Antibody substitutions against a Russulales WSC domain-containing protein

This site on the WSC domain-containing protein from Russulales posed a mixed chemical problem: a binder had to cover aromatic and aliphatic side chains on several strands while satisfying the polar backbone and side chains among them. All structures here were modeled, so every binding effect is a prediction and none is a measurement.

Target sequence: MCSEECFGNQYRGCGHYVRIYYTGNRTDCGSPDCALSAAHRHKTTKVCSCSTVTYDQRRVINLFQEPCDDCKEAGYYDRGRRR

Starting antibody Fv: VH: EVQLVQSGPELKKPGASVKVSCKASGYTFTDYAINWVRQAPGQGLEWMGWIITFDGEPTYADDFKGRFVFSLDTSVSTAYLQISSLKAEDTAVYYCERGFADDNWGQGTLVTVSS VL: DIQVTQSPSSLSASVGDRVTITCITSTDRPYQLNWYQQKPGKVPKLLISGAMRSQPGVPSRFSGSGSGTDFTLTISSLQPEDVATYYCLQTYYIPRTFGQGTKVEIK

Predicted complex (target, then binder):
Amino acid sequence: MCSEECFGNQYRGCGHYVRIYYTGNRTDCGSPDCALSAAHRHKTTKVCSCSTVTYDQRRVINLFQEPCDDCKEAGYYDRGRRR
Amino acid sequence: EVQLVQSGPELKKPGASVKVSCKASGYTFTDYAINWVRQAPGQGLEWMGWIITFDGEPTYADDFKGRFVFSLDTSVSTAYLQISSLKAEDTAVYYCERGFADDNWGQGTLVTVSS
Amino acid sequence: DIQVTQSPSSLSASVGDRVTITCITSTDRPYQLNWYQQKPGKVPKLLISGAMRSQPGVPSRFSGSGSGTDFTLTISSLQPEDVATYYCLQTYYIPRTFGQGTKVEIK
């Protein structure tokens, strides 16, 4: 799978990472079966069934002690809650 | 209350160096990255980059790779911008800004580079 | 790099007029866009974050809208204290990119 570097927040209160920025720095996976790779085998075909899945290369820009906003809304963390 | 207090104005000759400070208070300094933003006289705002405060790793916009150096002293909750080999076009107001929240700016530091 | 084209570069309007300022981005990727107000000799002040989210203490005559590539700041009834330069900022990709600014004046 090809990947793209990103920066995000790490929330120690819930353990979640929330992506904020992409850097534009991309790693080509080199697979002929990846539609996003320069090595992709279908160079003249406009449509194919090859994968377009990518993953994030995560970096931490901010390191917060509280839970993320989604965890606060859901009441996942224990602040007088029984979850 | 969150505050970012910058060092005072600087008047420099071409070829000199300057170091602008940005002292943070009212929050945990190592939680938030510090952004640097430039504004030349009569011109718009220009993002220079940021420095990650828990490890000191900087990121520079392309136009600021070289003579511009971000640094920290976490013991005094302070970020620094150093500019070497000053040129007349470096004349600007330099702001620090607490990242992510985007609502806390230093008061700005005027650096004037004149022969 | 994401280009941000802000328009107009300046405008002059009467008190009470509806004013619109636009920012157009070079990509249709989902992103957040902030709006700032800067009065002469002052630091920038965040008005709108996330394209539409007004900051505390910002007068209700200021609103943000848009998505995709087109974003708008609207002042529903221009007041004398609104004389300033306005900037948008895209915040999804680095480098973070300001628009060129729009200088708003009273006729």

H: and L: mark the antibody's heavy and light chains, each numbered sequentially, and unprefixed residues belong to the target. At the start, the heavy chain lay mainly over Phe7 and Val60 to Phe64, and the light chain over Tyr21 to Thr23. Each round altered the incumbent, the best design so far.

Round 1. Aspartate in place of H:Tyr32, tyrosine in place of L:Thr91 and glutamate in place of L:Tyr92 were tried together. The predicted verdict was a large loss, with no reliable docking arrangement. The original tyrosines had rested against Phe64 and Tyr22, respectively, so two aromatic partners became acids. The new ring may also have crowded Ile20 and Tyr21, which the threonine had only grazed.

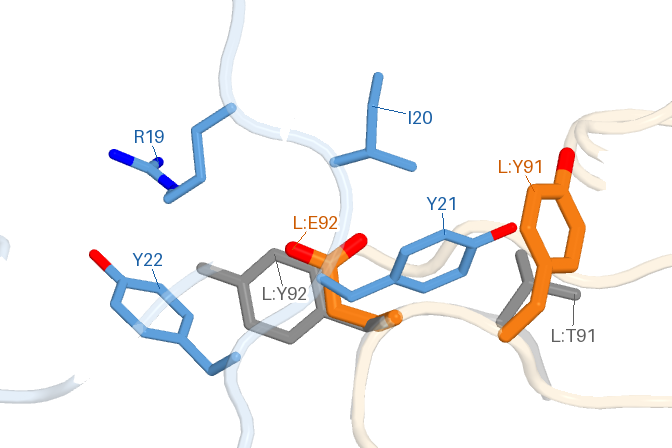
Glutamate at L:92 and tyrosine at L:91 are overlaid on the earlier pose near Ile20, Tyr21 and Tyr22, with old side chains gray, new ones orange and target residues blue. Only one of the repeated predictions is pictured each time, with dashes for its possible hydrogen bonds; the text follows the consensus of the predictions, so the two can differ.

Round 2. With phenylalanine in place of H:Ala33 and serine in place of H:Phe54, predicted affinity fell sharply, and no convincing pose emerged. The alanine had sat against Ile61, its backbone hydrogen-bonded to Asn62, probably leaving little room for a ring. Serine, meanwhile, offered little to replace the phenylalanine's nonpolar cover over Val60 and Leu63.

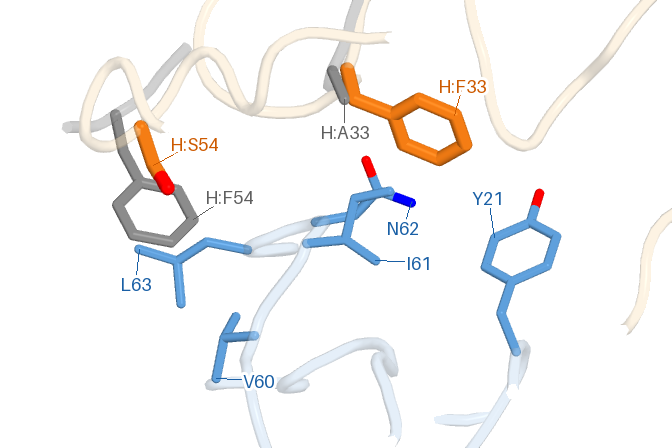
Phenylalanine at H:33 and serine at H:54 are overlaid on the earlier pose beside Val60, Ile61, Asn62 and Leu63.

Round 3. Lysine in place of H:Ala33, alanine in place of H:Ile52 and tryptophan in place of L:Tyr92 were expected to impair binding severely. The complex could not be modeled with confidence. Lysine may have forced a long, charged chain against Ile61, while alanine shortened a side chain that had touched both Phe7 and Ile61. The effect of a larger ring beside Tyr22 could not be separated out.

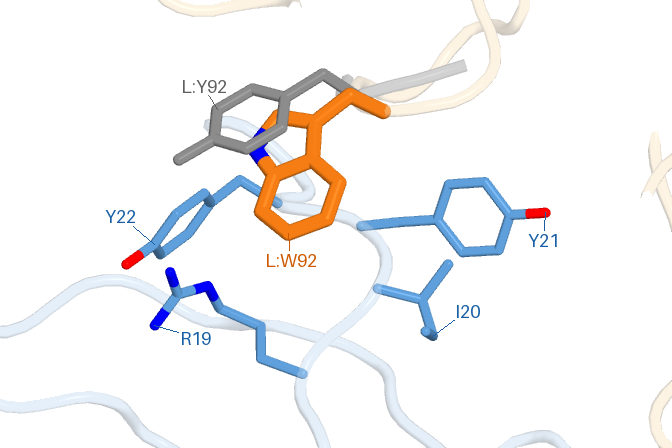
Tryptophan at L:92 is overlaid on the earlier pose near Arg19, Ile20, Tyr21 and Tyr22.

Round 4. The binder bearing tryptophan in place of H:Phe54 and leucine in place of L:Tyr92 was predicted to hold the target less well than the incumbent. Tryptophan kept Val60 but lost Leu63, whereas leucine preserved both the packing and the backbone hydrogen bond with Tyr22. Elsewhere, L:Ile94 left Phe7. The lost nonpolar contacts may have outweighed new ones, including a salt bridge from L:Arg29 and a hydrogen bond from L:Tyr93, both to Glu4.

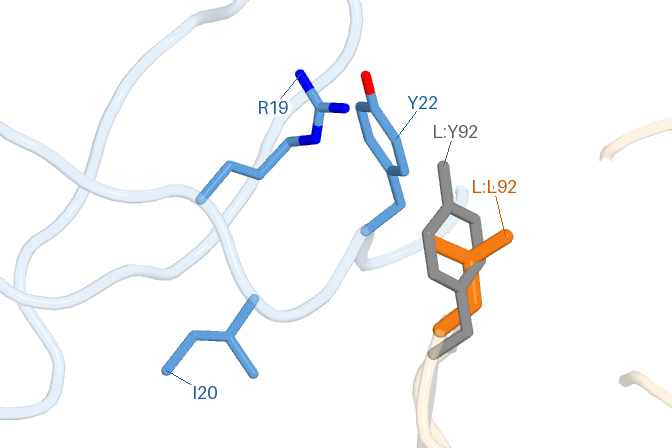
Leucine at L:92 is shown with Arg19, Ile20 and Tyr22.

Round 5. A design with threonine in place of H:Tyr32 and tryptophan in place of L:Tyr93 was expected to come out far behind the incumbent. It found no dependable pose. The tyrosines had contacted Phe64 and Tyr22, respectively. Tryptophan remained aromatic, but threonine, like the earlier aspartate, removed the ring next to Phe64, a plausible cause of the setback.

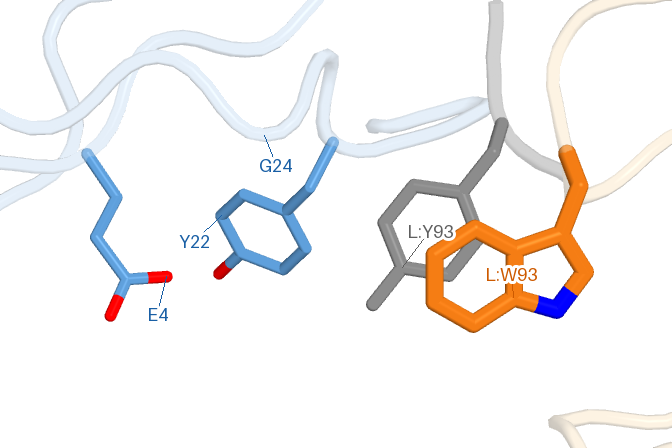
Tryptophan at L:93 is shown with Glu4, Tyr22 and Gly24.

Round 6. Aspartate in place of H:Phe100 was paired with phenylalanine in place of L:Tyr93. The computed verdict was neutral, and the incumbent stayed. Aspartate gave up packing on Ile20 and Phe64 but touched and hydrogen-bonded to Tyr21, perhaps an even trade. The new phenylalanine still lay against Tyr22, suggesting that this contact needed no hydroxyl.

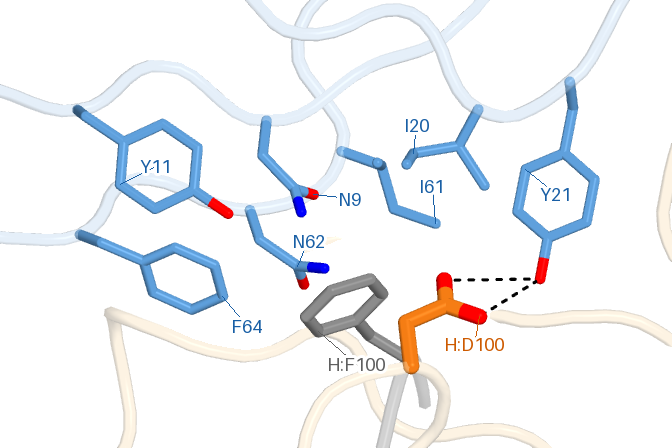
Aspartate at H:100 is shown among Ile20, Tyr21, Asn62 and Phe64.

Round 7. With tyrosine in place of H:Asp31 and leucine in place of both H:Trp50 and L:Arg96, modeled affinity dropped steeply, and the binder's placement became uncertain. The tryptophan had spanned Phe7, Tyr21 and Ile61, a patch probably too broad for leucine. The arginine's packing on Tyr21 was also at stake, as were the aspartate's contact with Phe64 and backbone bond to Leu63.

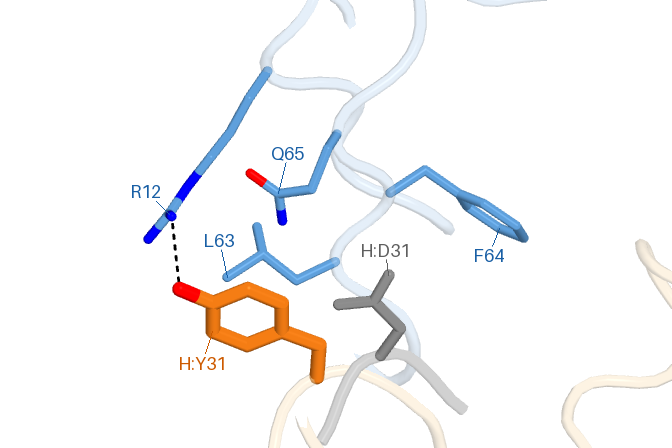
Tyrosine at H:31 is shown with Arg12, Leu63, Phe64 and Gln65.

Round 8. Serine in place of H:Ala33, together with aspartate in place of H:Ala101, was predicted to improve binding, and this design became the incumbent. Serine kept the Ile61 contact and the backbone bond to Asn62, and its small hydroxyl added another hydrogen bond to Asn62. Neither residue at H:101 touched the target consistently. The new bond offered one explanation, although an indirect effect of the aspartate remained possible.

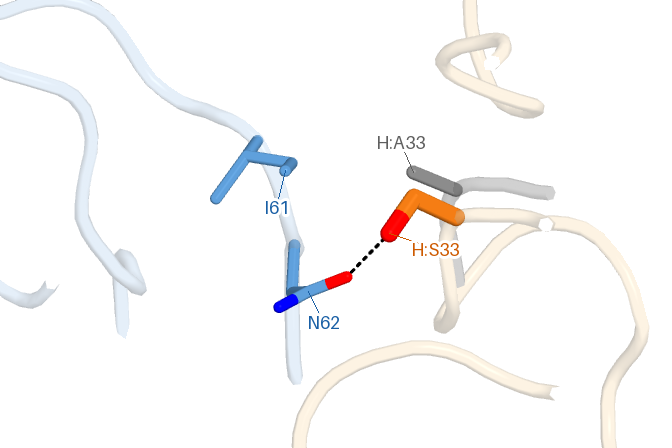
Serine at H:33 is shown with Ile61 and Asn62.

Round 9. The binder bearing glycine in place of L:Tyr92 and glutamate in place of L:Ile94 was predicted to bind far less well than the incumbent, and it lacked a trustworthy pose. Both original residues had formed backbone hydrogen bonds with Tyr22. Glycine may have loosened that pairing, while glutamate brought charge to where isoleucine had nestled among Phe7, Tyr21 and Thr23.

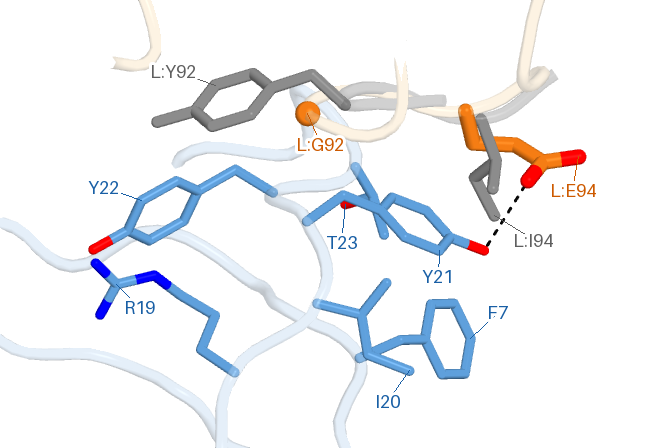
Glutamate at L:94 and glycine at L:92 are shown with Phe7, Tyr21, Tyr22 and Thr23.

Round 10. A design with glutamate in place of H:Asp31, arginine in place of L:Tyr92 and valine in place of L:Ile94 came out ahead in the prediction and became the incumbent. The longer glutamate kept the aspartate's contacts, added packing on Leu63 and hydrogen-bonded to the Gln65 backbone. Arginine and valine preserved the backbone pairing with Tyr22, and arginine still leaned on that residue, though valine no longer reached Phe7. L:Arg96 gained a hydrogen bond to Tyr21, while H:Phe100 lost a contact with Asn9. The added bonds may have helped, but no substitution was isolated.

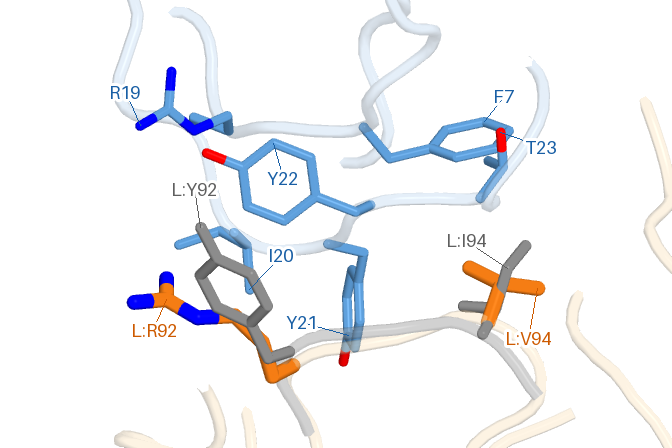
Valine at L:94 and arginine at L:92 are shown with Phe7, Tyr21, Tyr22 and Thr23.

Round 11. Leucine in place of H:Gly99, proline in place of L:Arg29 and phenylalanine in place of L:Tyr93 were combined. The predicted verdict was a loss. Leucine packed against Tyr21 and Ile61 but forfeited the glycine's backbone bond to Asn62. H:Ser33 also lost its side-chain bond to Asn62, and H:Ile52 left Phe7. Phenylalanine stayed on Tyr22, but proline lost the arginine's contact there. New contacts with Ile20 and the Ile61 backbone apparently did not compensate.

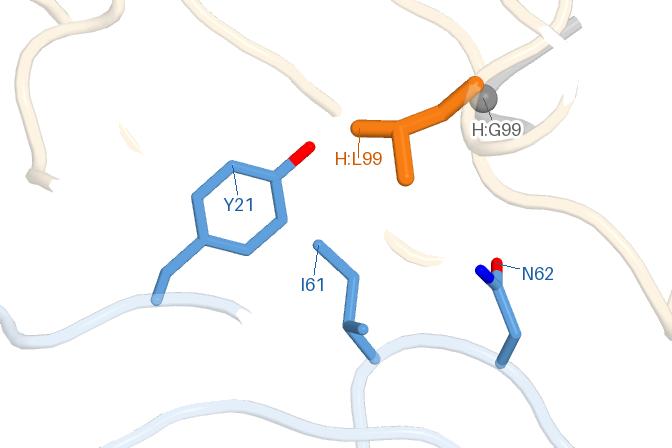
Leucine at H:99 is shown with Tyr21, Ile61 and Asn62.

Round 12. With alanine in place of H:Ser33, tyrosine in place of H:Phe100 and tryptophan in place of L:Tyr93, predicted affinity held about steady, and the incumbent remained. Asn62 lost its bonds to the serine hydroxyl and the H:Gly99 backbone. Tyrosine maintained the Phe64 contact, and tryptophan kept Tyr22 while reaching Gly24, perhaps offsetting those losses. Tolerance of this tryptophan also pointed toward the threonine as the problem in round 5.

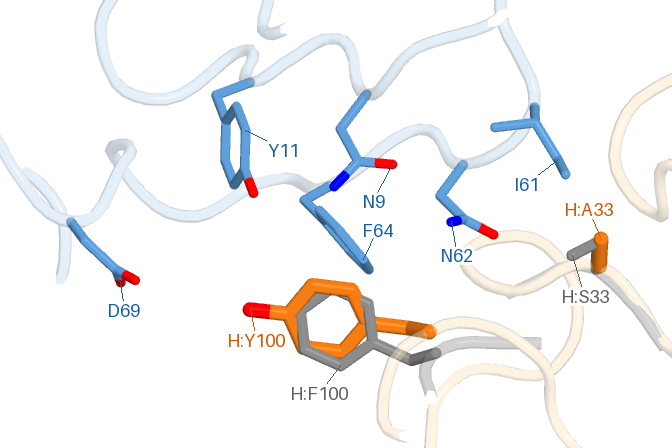
Tyrosine at H:100 and alanine at H:33 are shown with Asn9, Ile61, Asn62 and Phe64.

Round 13. Glycine in place of H:Ile52 and tyrosine in place of H:Asp101 were expected to weaken binding greatly. No credible pose was obtained. Like alanine earlier, glycine removed the branched side chain that had bridged Phe7 and Ile61. The aspartate had only brushed Tyr21, so its contacts said little about the tyrosine's effect.

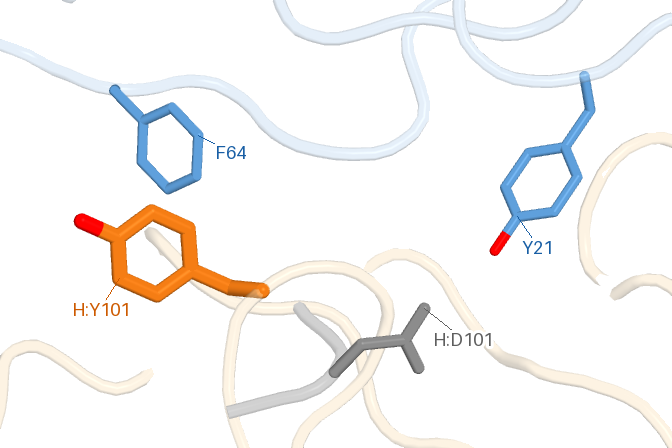
Tyrosine at H:101 is overlaid on the earlier pose near Tyr21 and Phe64.

Round 14. The binder bearing arginine in place of H:Gly99, methionine in place of H:Phe100 and glutamate in place of L:Arg92 was modeled as binding much more weakly than the incumbent. The new arginine touched Phe64, but the backbone bond to Asn62 vanished, as it had with leucine. Methionine lost Phe64 and found no lasting partner. Glutamate retained the Tyr22 contacts, so any cost of reversing the charge went unexplained. L:Tyr93 reached Gly24, but H:Ile52 left Phe7 and L:Val94 left Thr23, suggesting a wider disturbance.

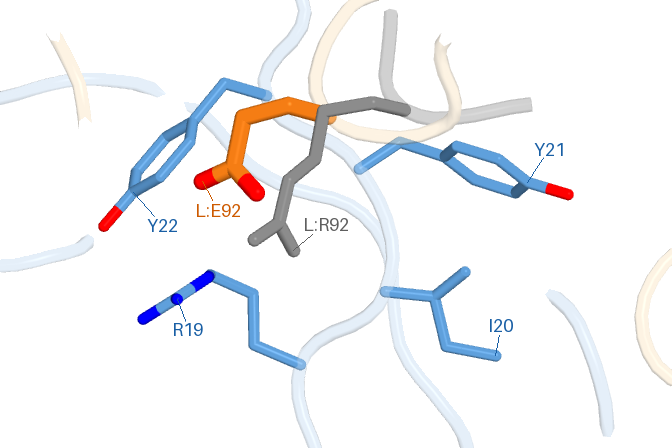
Glutamate at L:92 is shown with Arg19, Ile20, Tyr21 and Tyr22.

Round 15. A design with asparagine in place of H:Glu31, leucine in place of H:Ser33 and aspartate in place of L:Tyr93 was expected to fall far behind the incumbent. Its position on the target was unresolved. Asparagine may have been too short to reach the Gln65 backbone, leucine probably crowded Ile61 and Asn62, and aspartate removed a ring from beside Tyr22.

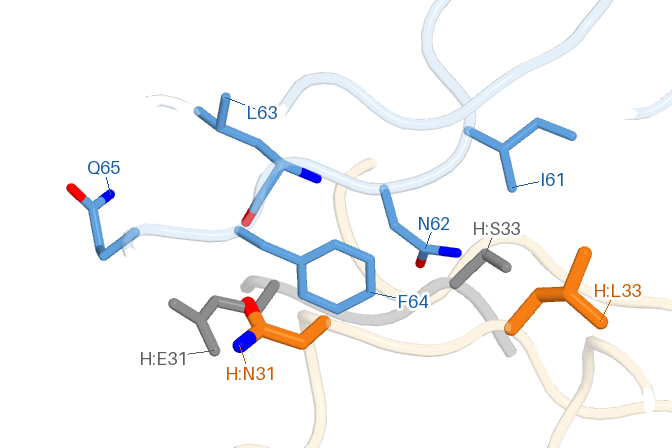
Asparagine at H:31 and leucine at H:33 are shown with Ile61, Asn62, Leu63, Phe64 and Gln65.

The best design overall came from round 10 and differed from the start by H:Glu31, H:Ser33, H:Asp101, L:Arg92 and L:Val94. It was predicted to bind better, with moderate confidence in its interface.

Final sequence: VH: EVQLVQSGPELKKPGASVKVSCKASGYTFTEYSINWVRQAPGQGLEWMGWIITFDGEPTYADDFKGRFVFSLDTSVSTAYLQISSLKAEDTAVYYCERGFDDDNWGQGTLVTVSS VL: DIQVTQSPSSLSASVGDRVTITCITSTDRPYQLNWYQQKPGKVPKLLISGAMRSQPGVPSRFSGSGSGTDFTLTISSLQPEDVATYYCLQTRYVPRTFGQGTKVEIK

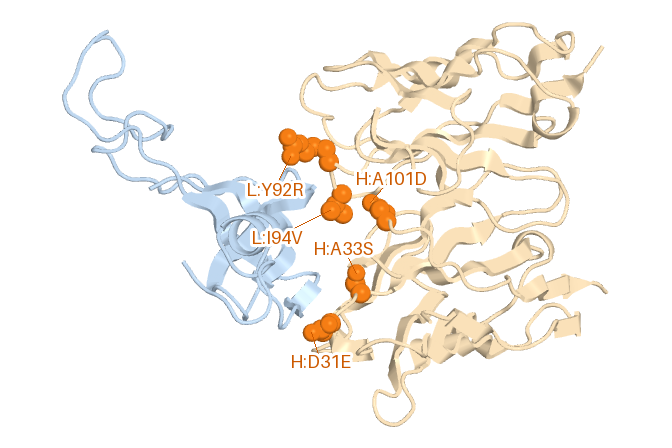
The whole final complex is shown with the target pale blue, the binder pale orange and side chains that differ from the start as orange spheres.

Because substitutions always came in groups, the preferences at individual positions remained inferences. The predictions favored broad nonpolar cover: H:Trp50 over Phe7, Tyr21 and Ile61, H:Ile52 between Phe7 and Ile61, H:Phe54 over Val60 and Leu63, and H:Tyr32 beside Phe64. Near Asn62 they favored small residues, serine or alanine at H:33 and glycine at H:99. Glutamate suited H:31, pairing through its backbone with Leu63 and reaching Gln65, and H:Glu57 formed a salt bridge with Arg59.

On the light chain, the models favored backbone pairing with Tyr22, using arginine or tyrosine at L:92 and a branched nonpolar residue at L:94, with L:Arg96 against Tyr21. L:93 accommodated different aromatic rings, and H:100 tolerated tyrosine or aspartate. The predictions argued against bulk at H:33 or H:99, smaller side chains at H:32, H:50 or H:52, and acids at L:92 to L:94.